# Binder variants against a bacterial DUF6504 domain-containing protein

The target was a DUF6504 domain-containing protein from Bacteria.

Target sequence: MVVTIEEQIKVAAVFGGGKVLPRWFVWRGKKYTIAEITYTWKDKEGKETRHHYAVTDGINLYELCYMEHDMSWYLASVEIEGR

Starting binder sequence: DEEEEIKEIYEDALELLREMLKESPDVKLGWKPLKNGKAAILLFDGDEYFAITPVPAKNAKKVVKELAELMLEELSQ

Predicted complex (target, then binder):
Amino acid sequence: MVVTIEEQIKVAAVFGGGKVLPRWFVWRGKKYTIAEITYTWKDKEGKETRHHYAVTDGINLYELCYMEHDMSWYLASVEIEGR
Amino acid sequence: DEEEEIKEIYEDALELLREMLKESPDVKLGWKPLKNGKAAILLFDGDEYFAITPVPAKNAKKVVKELAELMLEELSQ
């Protein structure tokens, strides 16, 4: 089940070599450590470049979105494994 | 002079972070202003940097403490 969230979050990410790799994020007061980035993609809207990351903390799948222009991060969605 | 107060808030937070990470002297610290009274807190290690964004001024020390505690926990495991 995919749940749309679209909330701003705090993300700790490594920047280097032209890449941005999230390491953990804080959502609603809880820290989530990223175990694996399973997929990435980019899109553009005007001059805004958005970086999308499908990540897992070993429990659920999350979609993170990074707005290149202002270095802000959003939790776009959470996919809860079928239960 | 609101910019001066905001600058001091983030600089005070970086001093706290430096003290909490004093056992890791190779890590350089910085901050970068963003829009709407927010900033990025930066940690540099070689050619890469680790950034926490966005950080509102009112939360700067709280975020710095969370970052320091996380880094100390990771190193102590």

All structures and binding outcomes described here were predicted by computation, and none was measured.

## The binder's first and third strands

Variant 1 changed the binder by Leu34Met and Lys35Pro in strand 1 and Pro56Lys in a loop. The starting design had no reliable placement on the target, so the old residues had no assignable contacts. The variant was a far better predicted binder and became the incumbent. Met34 lay against target Asp70 and Met71, and Pro35 against Asp70, while Lys56 found no lasting partner. The strand 1 pair may have supplied a close-fitting nonpolar surface, although neither was tested alone.

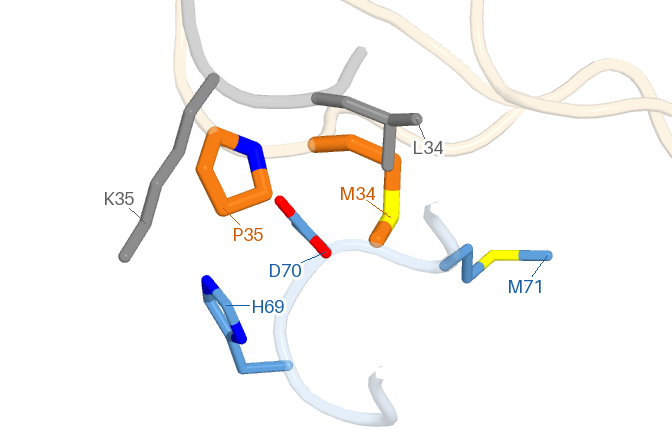
Leu34Met and Lys35Pro near target His69, Asp70 and Met71, with old side chains gray, new ones orange and target residues blue. In every panel, a dashed line is a polar contact in that particular model; some don't hold up in repeat predictions, and the text doesn't count them.

Variant 2 combined Pro33Ile, Glu48Gln and Thr53Leu. Pro33 had no steady contact, and Glu48, in strand 3, touched target Val14. Thr53, in the following loop, rested on target Lys10 and hydrogen-bonded to the Val11 backbone through both its main chain and its side chain. The variant ranked far lower, with no dependable pose. Leucine lacks threonine's hydroxyl, a plausible cause.

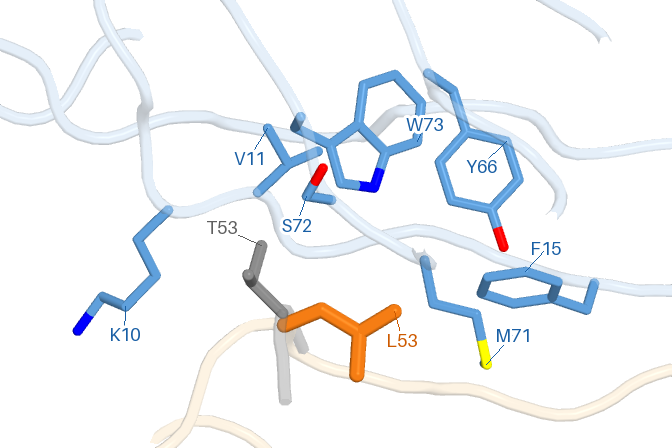
Thr53Leu near target Lys10, Val11, Met71 and Trp73.

Variant 3 carried Pro35Thr, Glu48Asp and Phe50Glu. Pro35 had met target Asp70, and the other two residues target Val14. It came out far behind in the prediction and could not be placed reliably. Putting a carboxylate where an aromatic ring had covered valine was probably unfavorable.

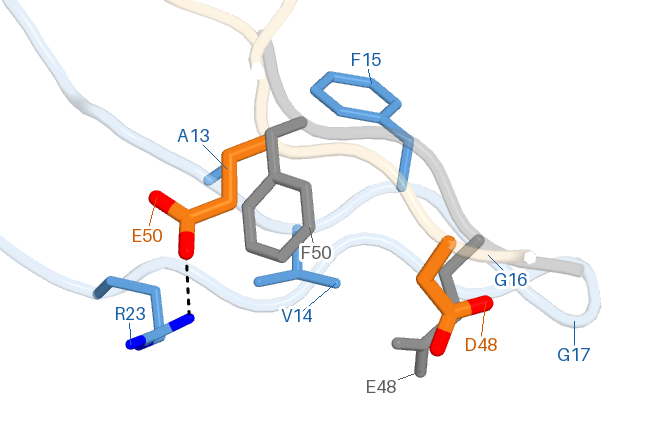
Glu48Asp and Phe50Glu near target Val14, Phe15 and Arg23.

## Helix 1, strand 2 and the loops

Variant 4 introduced Ala13Leu in helix 1, Ser24Tyr in a loop and Asp45Tyr in strand 2, all at binder positions without steady target contact. It outperformed the incumbent in silico and replaced it. The new side chains also stayed off the target, but binder Glu74 gained packing against target Val14 and Arg23, while Thr53 lost its packing on Lys10. The effect was presumably indirect, perhaps a shift in how the binder's helices sat.

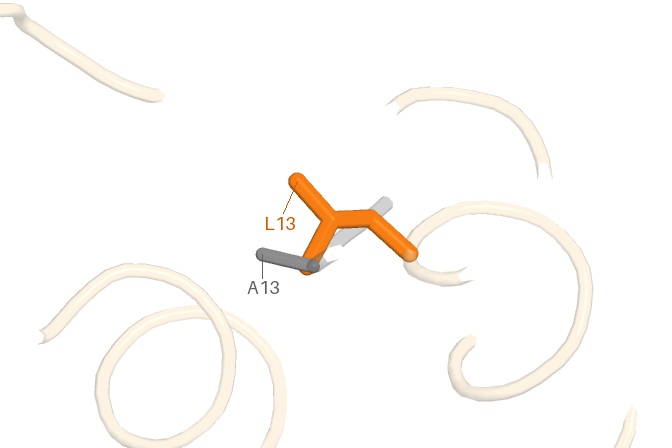
Ala13Leu, with no target residue close enough to be drawn.

Variant 5 comprised Lys32His, Leu42His and Pro54Ile. Lys32 had no regular partner, Leu42 grazed target Met71, and Pro54 sat against that methionine. This was a far poorer predicted binder, lacking a credible pose. Losing proline may have loosened the loop, and a polar histidine may have disturbed strand 2.

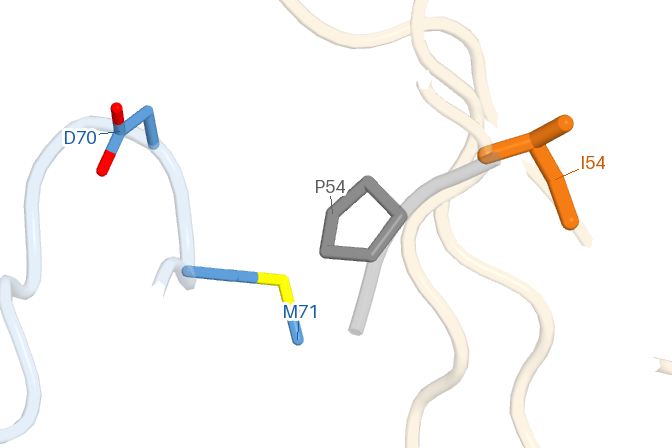
Pro54Ile laid onto the earlier design's pose, beside target Asp70 and Met71.

Variant 6 revisited Lys32 and Pro54 with Lys32Phe and Pro54Asn, and added Phe50Pro at a contact with target Val14. It ranked lower. Phe32 stayed clear of the target, Pro50 only brushed Ala13 and Val14, and Asn54 lightly touched Gln8 and Asp70 through Ser72. Binder Thr53 gained packing and a hydrogen bond with target Met71, but Met34 and Pro35 left Asp70, and Ala40 left Met71. The rearranged interface apparently did not repay the lost packing.

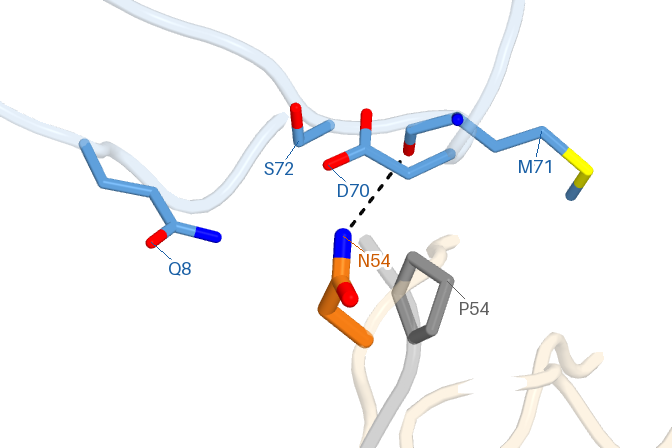
Pro54Asn near target Gln8, Asp70, Met71 and Ser72.

## Strand 3 and its neighbors

Variant 7 joined Asp47Tyr, Thr53Trp and Glu74Tyr. Asp47 had skimmed target Phe15 and Gly16, Thr53 had bonded to Val11, and Glu74, in helix 2, had touched Val14 and formed a salt bridge with Arg23. The variant underperformed greatly in silico, and its position was unresolved. The aromatic replacements could supply neither threonine's hydroxyl bond nor glutamate's charge, and either loss could have mattered.

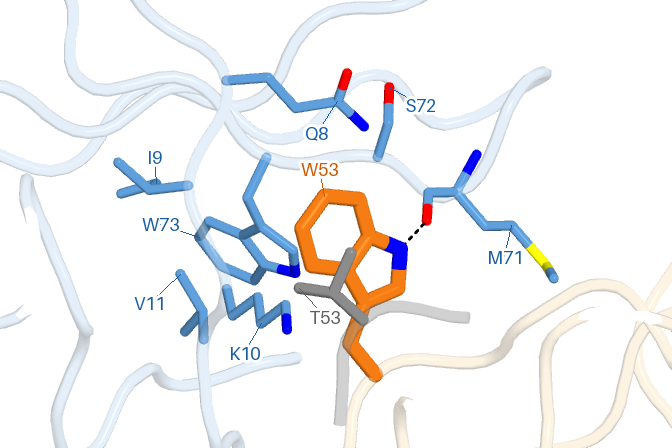
Thr53Trp near target Lys10, Val11, Met71 and Trp73.

Variant 8 made the changes Met34Ala, Ile52Leu and Thr53Gly. Met34 had covered target Asp70 and Met71, Ile52 had nestled against Lys10, Ala12 and Trp24, and Thr53 had held Val11. It fell far behind in the prediction, with no trustworthy pose. Besides trimming side chains, it removed β-branched residues that favor an extended backbone, which may have weakened the pairing with the target's strand.

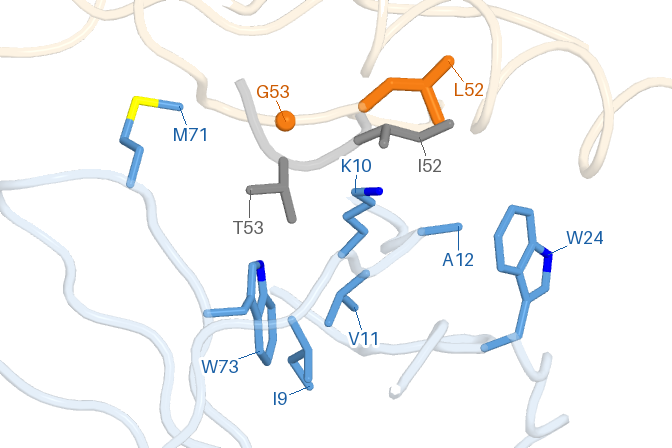
Thr53Gly and Ile52Leu near target Lys10, Val11, Ala12 and Trp24.

In variant 9 the changes were Ala51Gly, Pro54Leu and Glu66Phe. Ala51 had paired with the backbone of target Ala13 and touched Phe15, Pro54 had met Met71, and Glu66, in helix 2, had formed a salt bridge with Lys10 and rested on Trp24. The variant ranked much lower and had no settled placement. A more flexible strand and a lost charge pair were both possible causes.

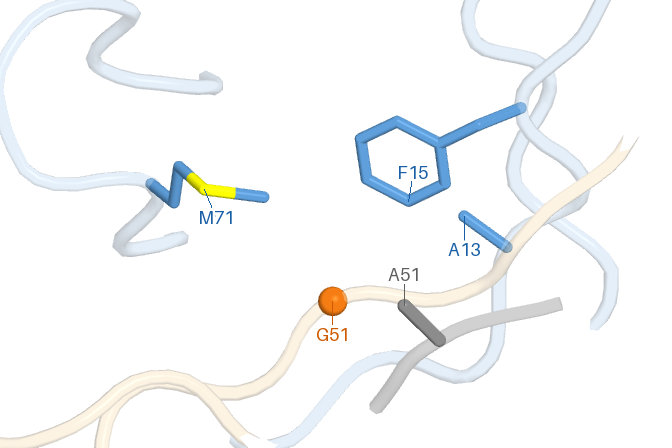
Ala51Gly near target Ala13, Phe15 and Met71.

Variant 10 applied Phe50Tyr, Ala51Ser and Pro54Ala to residues that touched target Val14, Phe15 and Met71, respectively. It was a much poorer predicted binder, and no reliable complex emerged. Although each change was small, new hydroxyls at nonpolar contacts may have been costly to bury, and the loop lost proline's rigidity.

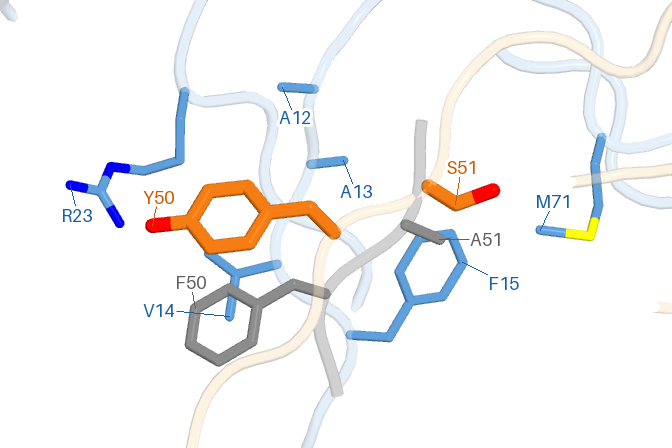
Ala51Ser and Phe50Tyr near target Ala13, Val14 and Phe15.

## Helix 2 and the adjacent strand

Variant 11 brought together Leu17Val, Tyr49Met and Leu70Phe. Leu17, in helix 1, had no steady target contact. Tyr49 had both paired with the backbone of target Phe15 and packed against it, and Leu70, in helix 2, had touched Arg23. The variant came out ahead in the prediction and became the incumbent. Val17 remained off the target, Met49 kept tyrosine's interactions, and Phe70 spread across target Ala12, Ala13, Val14 and Arg23. Binder Thr53 regained its packing on Lys10, while Glu66 lost Trp24. The broader ring covering small nonpolar residues was the likeliest benefit, though it was not isolated.

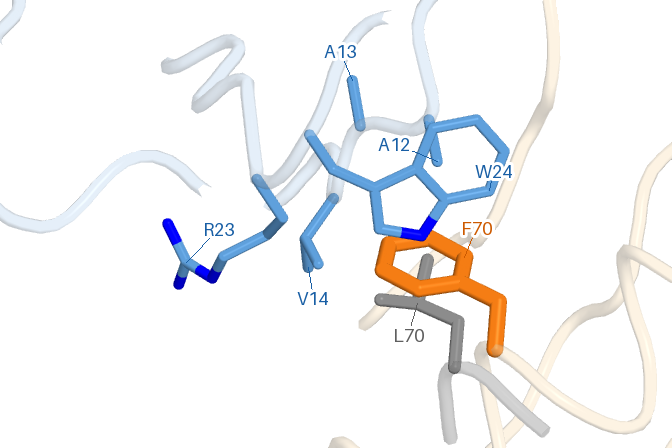
Leu70Phe near target Ala12, Ala13, Val14, Arg23 and Trp24.

Variant 12 contained Met49Asn, Phe50Tyr and Glu74Trp. Met49 had lain on target Phe15, Phe50 on Val14, and Glu74 on Val14 and Arg23. It underperformed by a wide margin in silico and could not be positioned with confidence. A more polar strand, together with the loss of the charge facing Arg23, probably suited this surface poorly.

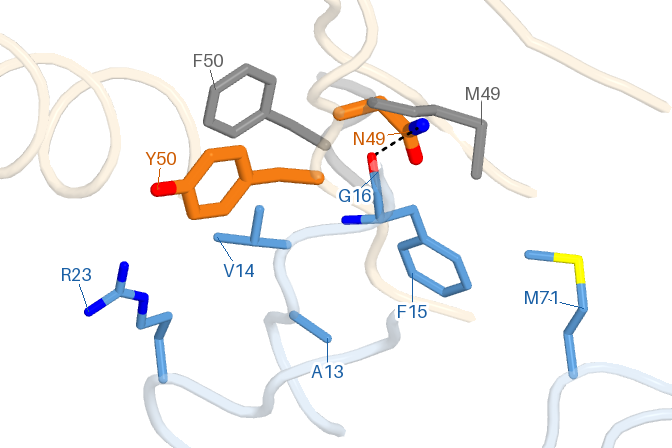
Met49Asn and Phe50Tyr near target Val14, Phe15 and Arg23.

Variant 13 paired Glu48Ser and Phe50Met, both at contacts with target Val14, with Glu66Ala at the salt bridge to Lys10. It ranked lower. Met50 still packed against Val14, but Ser48 only grazed Val14 and Phe15, and Ala66 had no stable partner. The shorter side chains likely gave up useful packing and charge pairing.

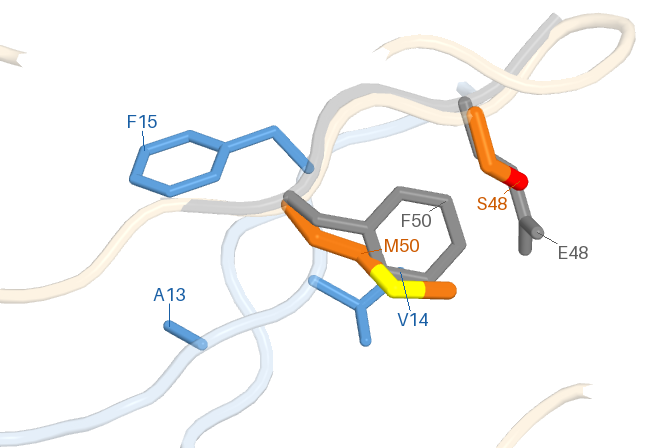
Phe50Met and Glu48Ser near target Ala13, Val14 and Phe15.

Variant 14 consisted of Glu48Leu, Glu66Asp and Phe70Asn. The old residues had engaged target Val14, Lys10 and the Ala12–Val14 stretch with Arg23, respectively. This was a poorer predicted binder. Leu48 kept the Val14 contact, but Asp66 hardly reached Lys10, suggesting that length mattered as well as charge. Asn70 instead packed against and hydrogen-bonded to target Trp24, and binder Glu74 lost its packing on Arg23. The new bond apparently did not offset these losses.

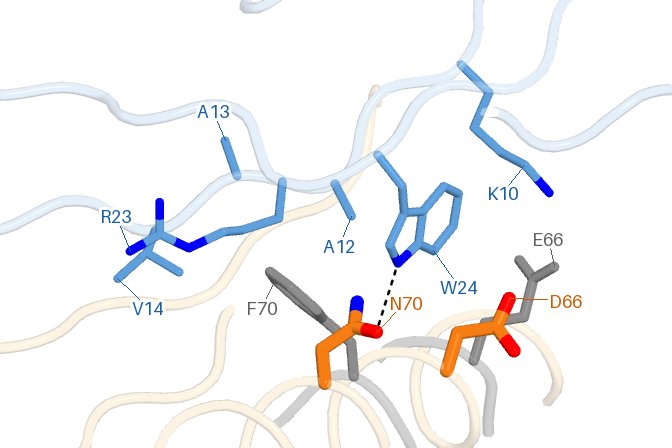
Phe70Asn and Glu66Asp near target Lys10, Val14, Arg23 and Trp24.

Variant 15 carried Leu42Ile, Glu48Ala and Glu74Arg. Leu42 had brushed target Met71, Glu48 had touched Val14, and Glu74 had paired with Arg23. It came out behind in the prediction. Ile42 made no steady contact, and Ala48 only skimmed Val14 and Phe15. Arg74 still lay against target Arg23, but now put positive charges side by side, probably exchanging attraction for repulsion.

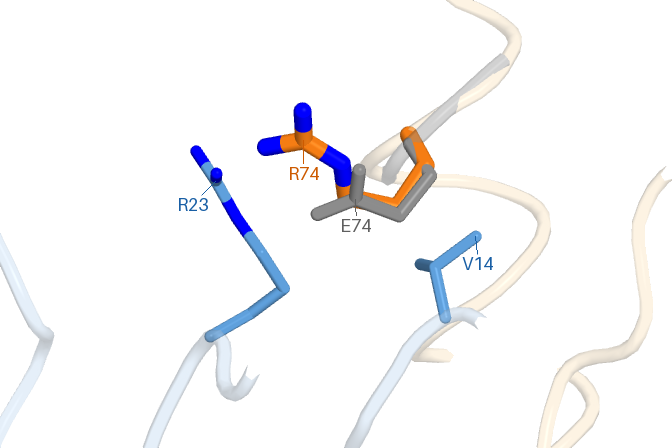
Glu74Arg near target Val14 and Arg23.

## Strands 2 and 3

Variant 16 introduced Ala40Trp, Ala51Ile and Thr53Phe. Ala40 had touched target Met71, Ala51 had met Ala13 and Phe15, and Thr53 had engaged Lys10 and Val11. It ranked far lower, without a dependable pose. The larger side chains may have crowded closely fitted sites, and the threonine hydroxyl was again absent.

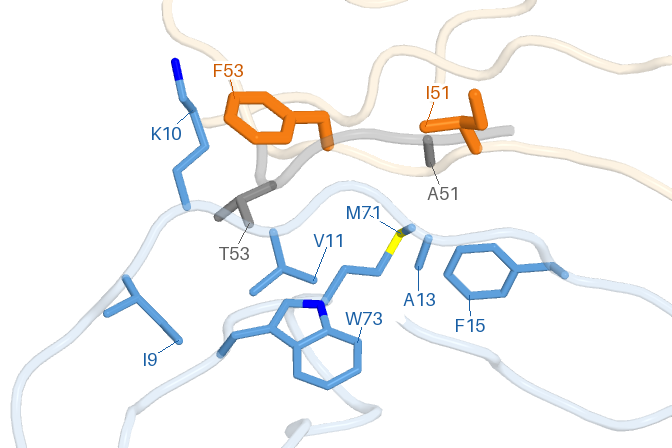
Thr53Phe and Ala51Ile laid onto the earlier design's pose, near target Val11, Ala13, Phe15 and Met71.

Variant 17 combined Lys38Leu, Phe50Pro and Glu73Lys. Lys38 had no lasting contact, Phe50 lay on target Val14, and Glu73 grazed Trp24 and Lys31. It was a far poorer predicted binder, with no reliable placement. Proline fits strands badly, but variant 6 had kept a pose with it, so the other changes, including a positive charge near target Lys31, may have contributed.

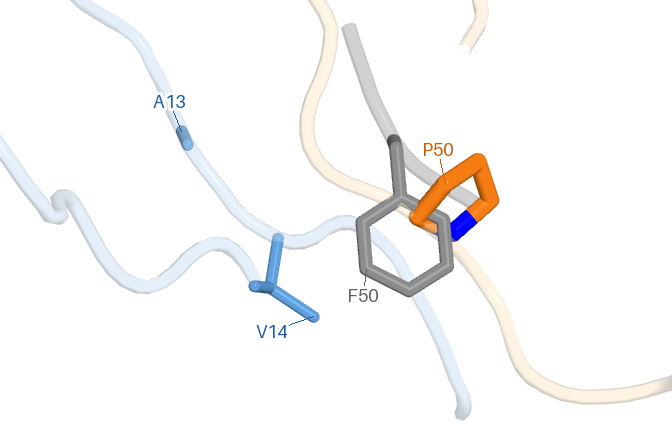
Phe50Pro near target Ala13 and Val14.

Variant 18 comprised Met49Phe, Ile52Ser and Glu66Val. Met49 had contacted target Phe15, Ile52 had packed against Lys10, Ala12 and Trp24, and Glu66 had paired with Lys10. It underperformed greatly in silico. Phe49 preserved methionine's interactions, but Ser52 merely brushed target Met71 and Val66 had no steady partner. Binder Phe70 and Glu74 also lost packing on Val14, as did Glu74 on Arg23. Removing the contacts around Lys10 seemed to have unseated helix 2.

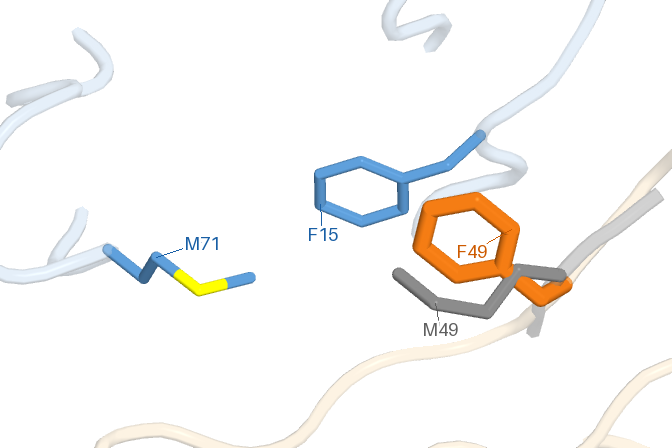
Met49Phe near target Phe15 and Met71.

## The overall interface

The best design was variant 11, which included the changes from variants 1 and 4. It ranked far higher than the start and had a confidently predicted interface.

Final binder sequence: DEEEEIKEIYEDLLELVREMLKEYPDVKLGWKPMPNGKAAILLFYGDEMFAITPVKAKNAKKVVKELAEFMLEELSQ

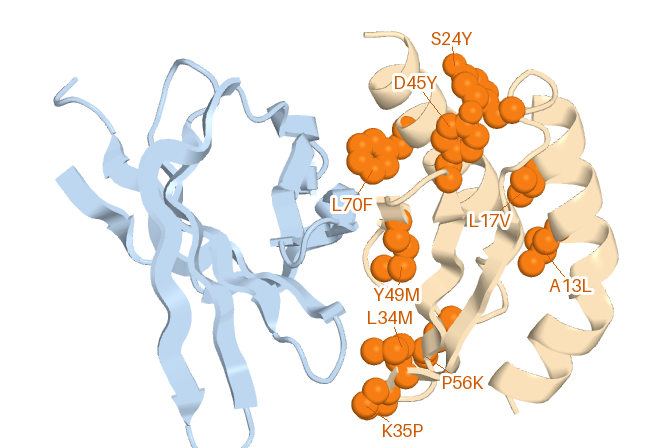
The final complex, with the target pale blue, the binder pale orange and side chains that differ from the start as orange spheres.

Because changes came in groups, the preferences at individual positions were inferred. The predictions favored a binder that paired its backbone with the target's strand, joining Met49 to Phe15, Ala51 to Ala13 and Thr53 to Val11. Along this stretch they favored a sizeable hydrophobic residue at binder position 49, phenylalanine at 50, alanine at 51, isoleucine at 52 and threonine, with its hydroxyl, at 53. Binder Glu48 added packing on target Val14, while Met34, Pro35, Ala40 and Pro54 fitted around target Asp70 and Met71.

On helix 2, the predictions favored an aromatic ring at position 70 over target Ala12 to Val14, flanked by glutamates at 66 and 74 long enough to reach target Lys10 and Arg23. They disfavored variants with polar residues at the nonpolar contacts, glycine or proline within strand 3, extra bulk at 40 or 51, any tested replacement of Thr53 or Pro54, or positive charge facing target Arg23.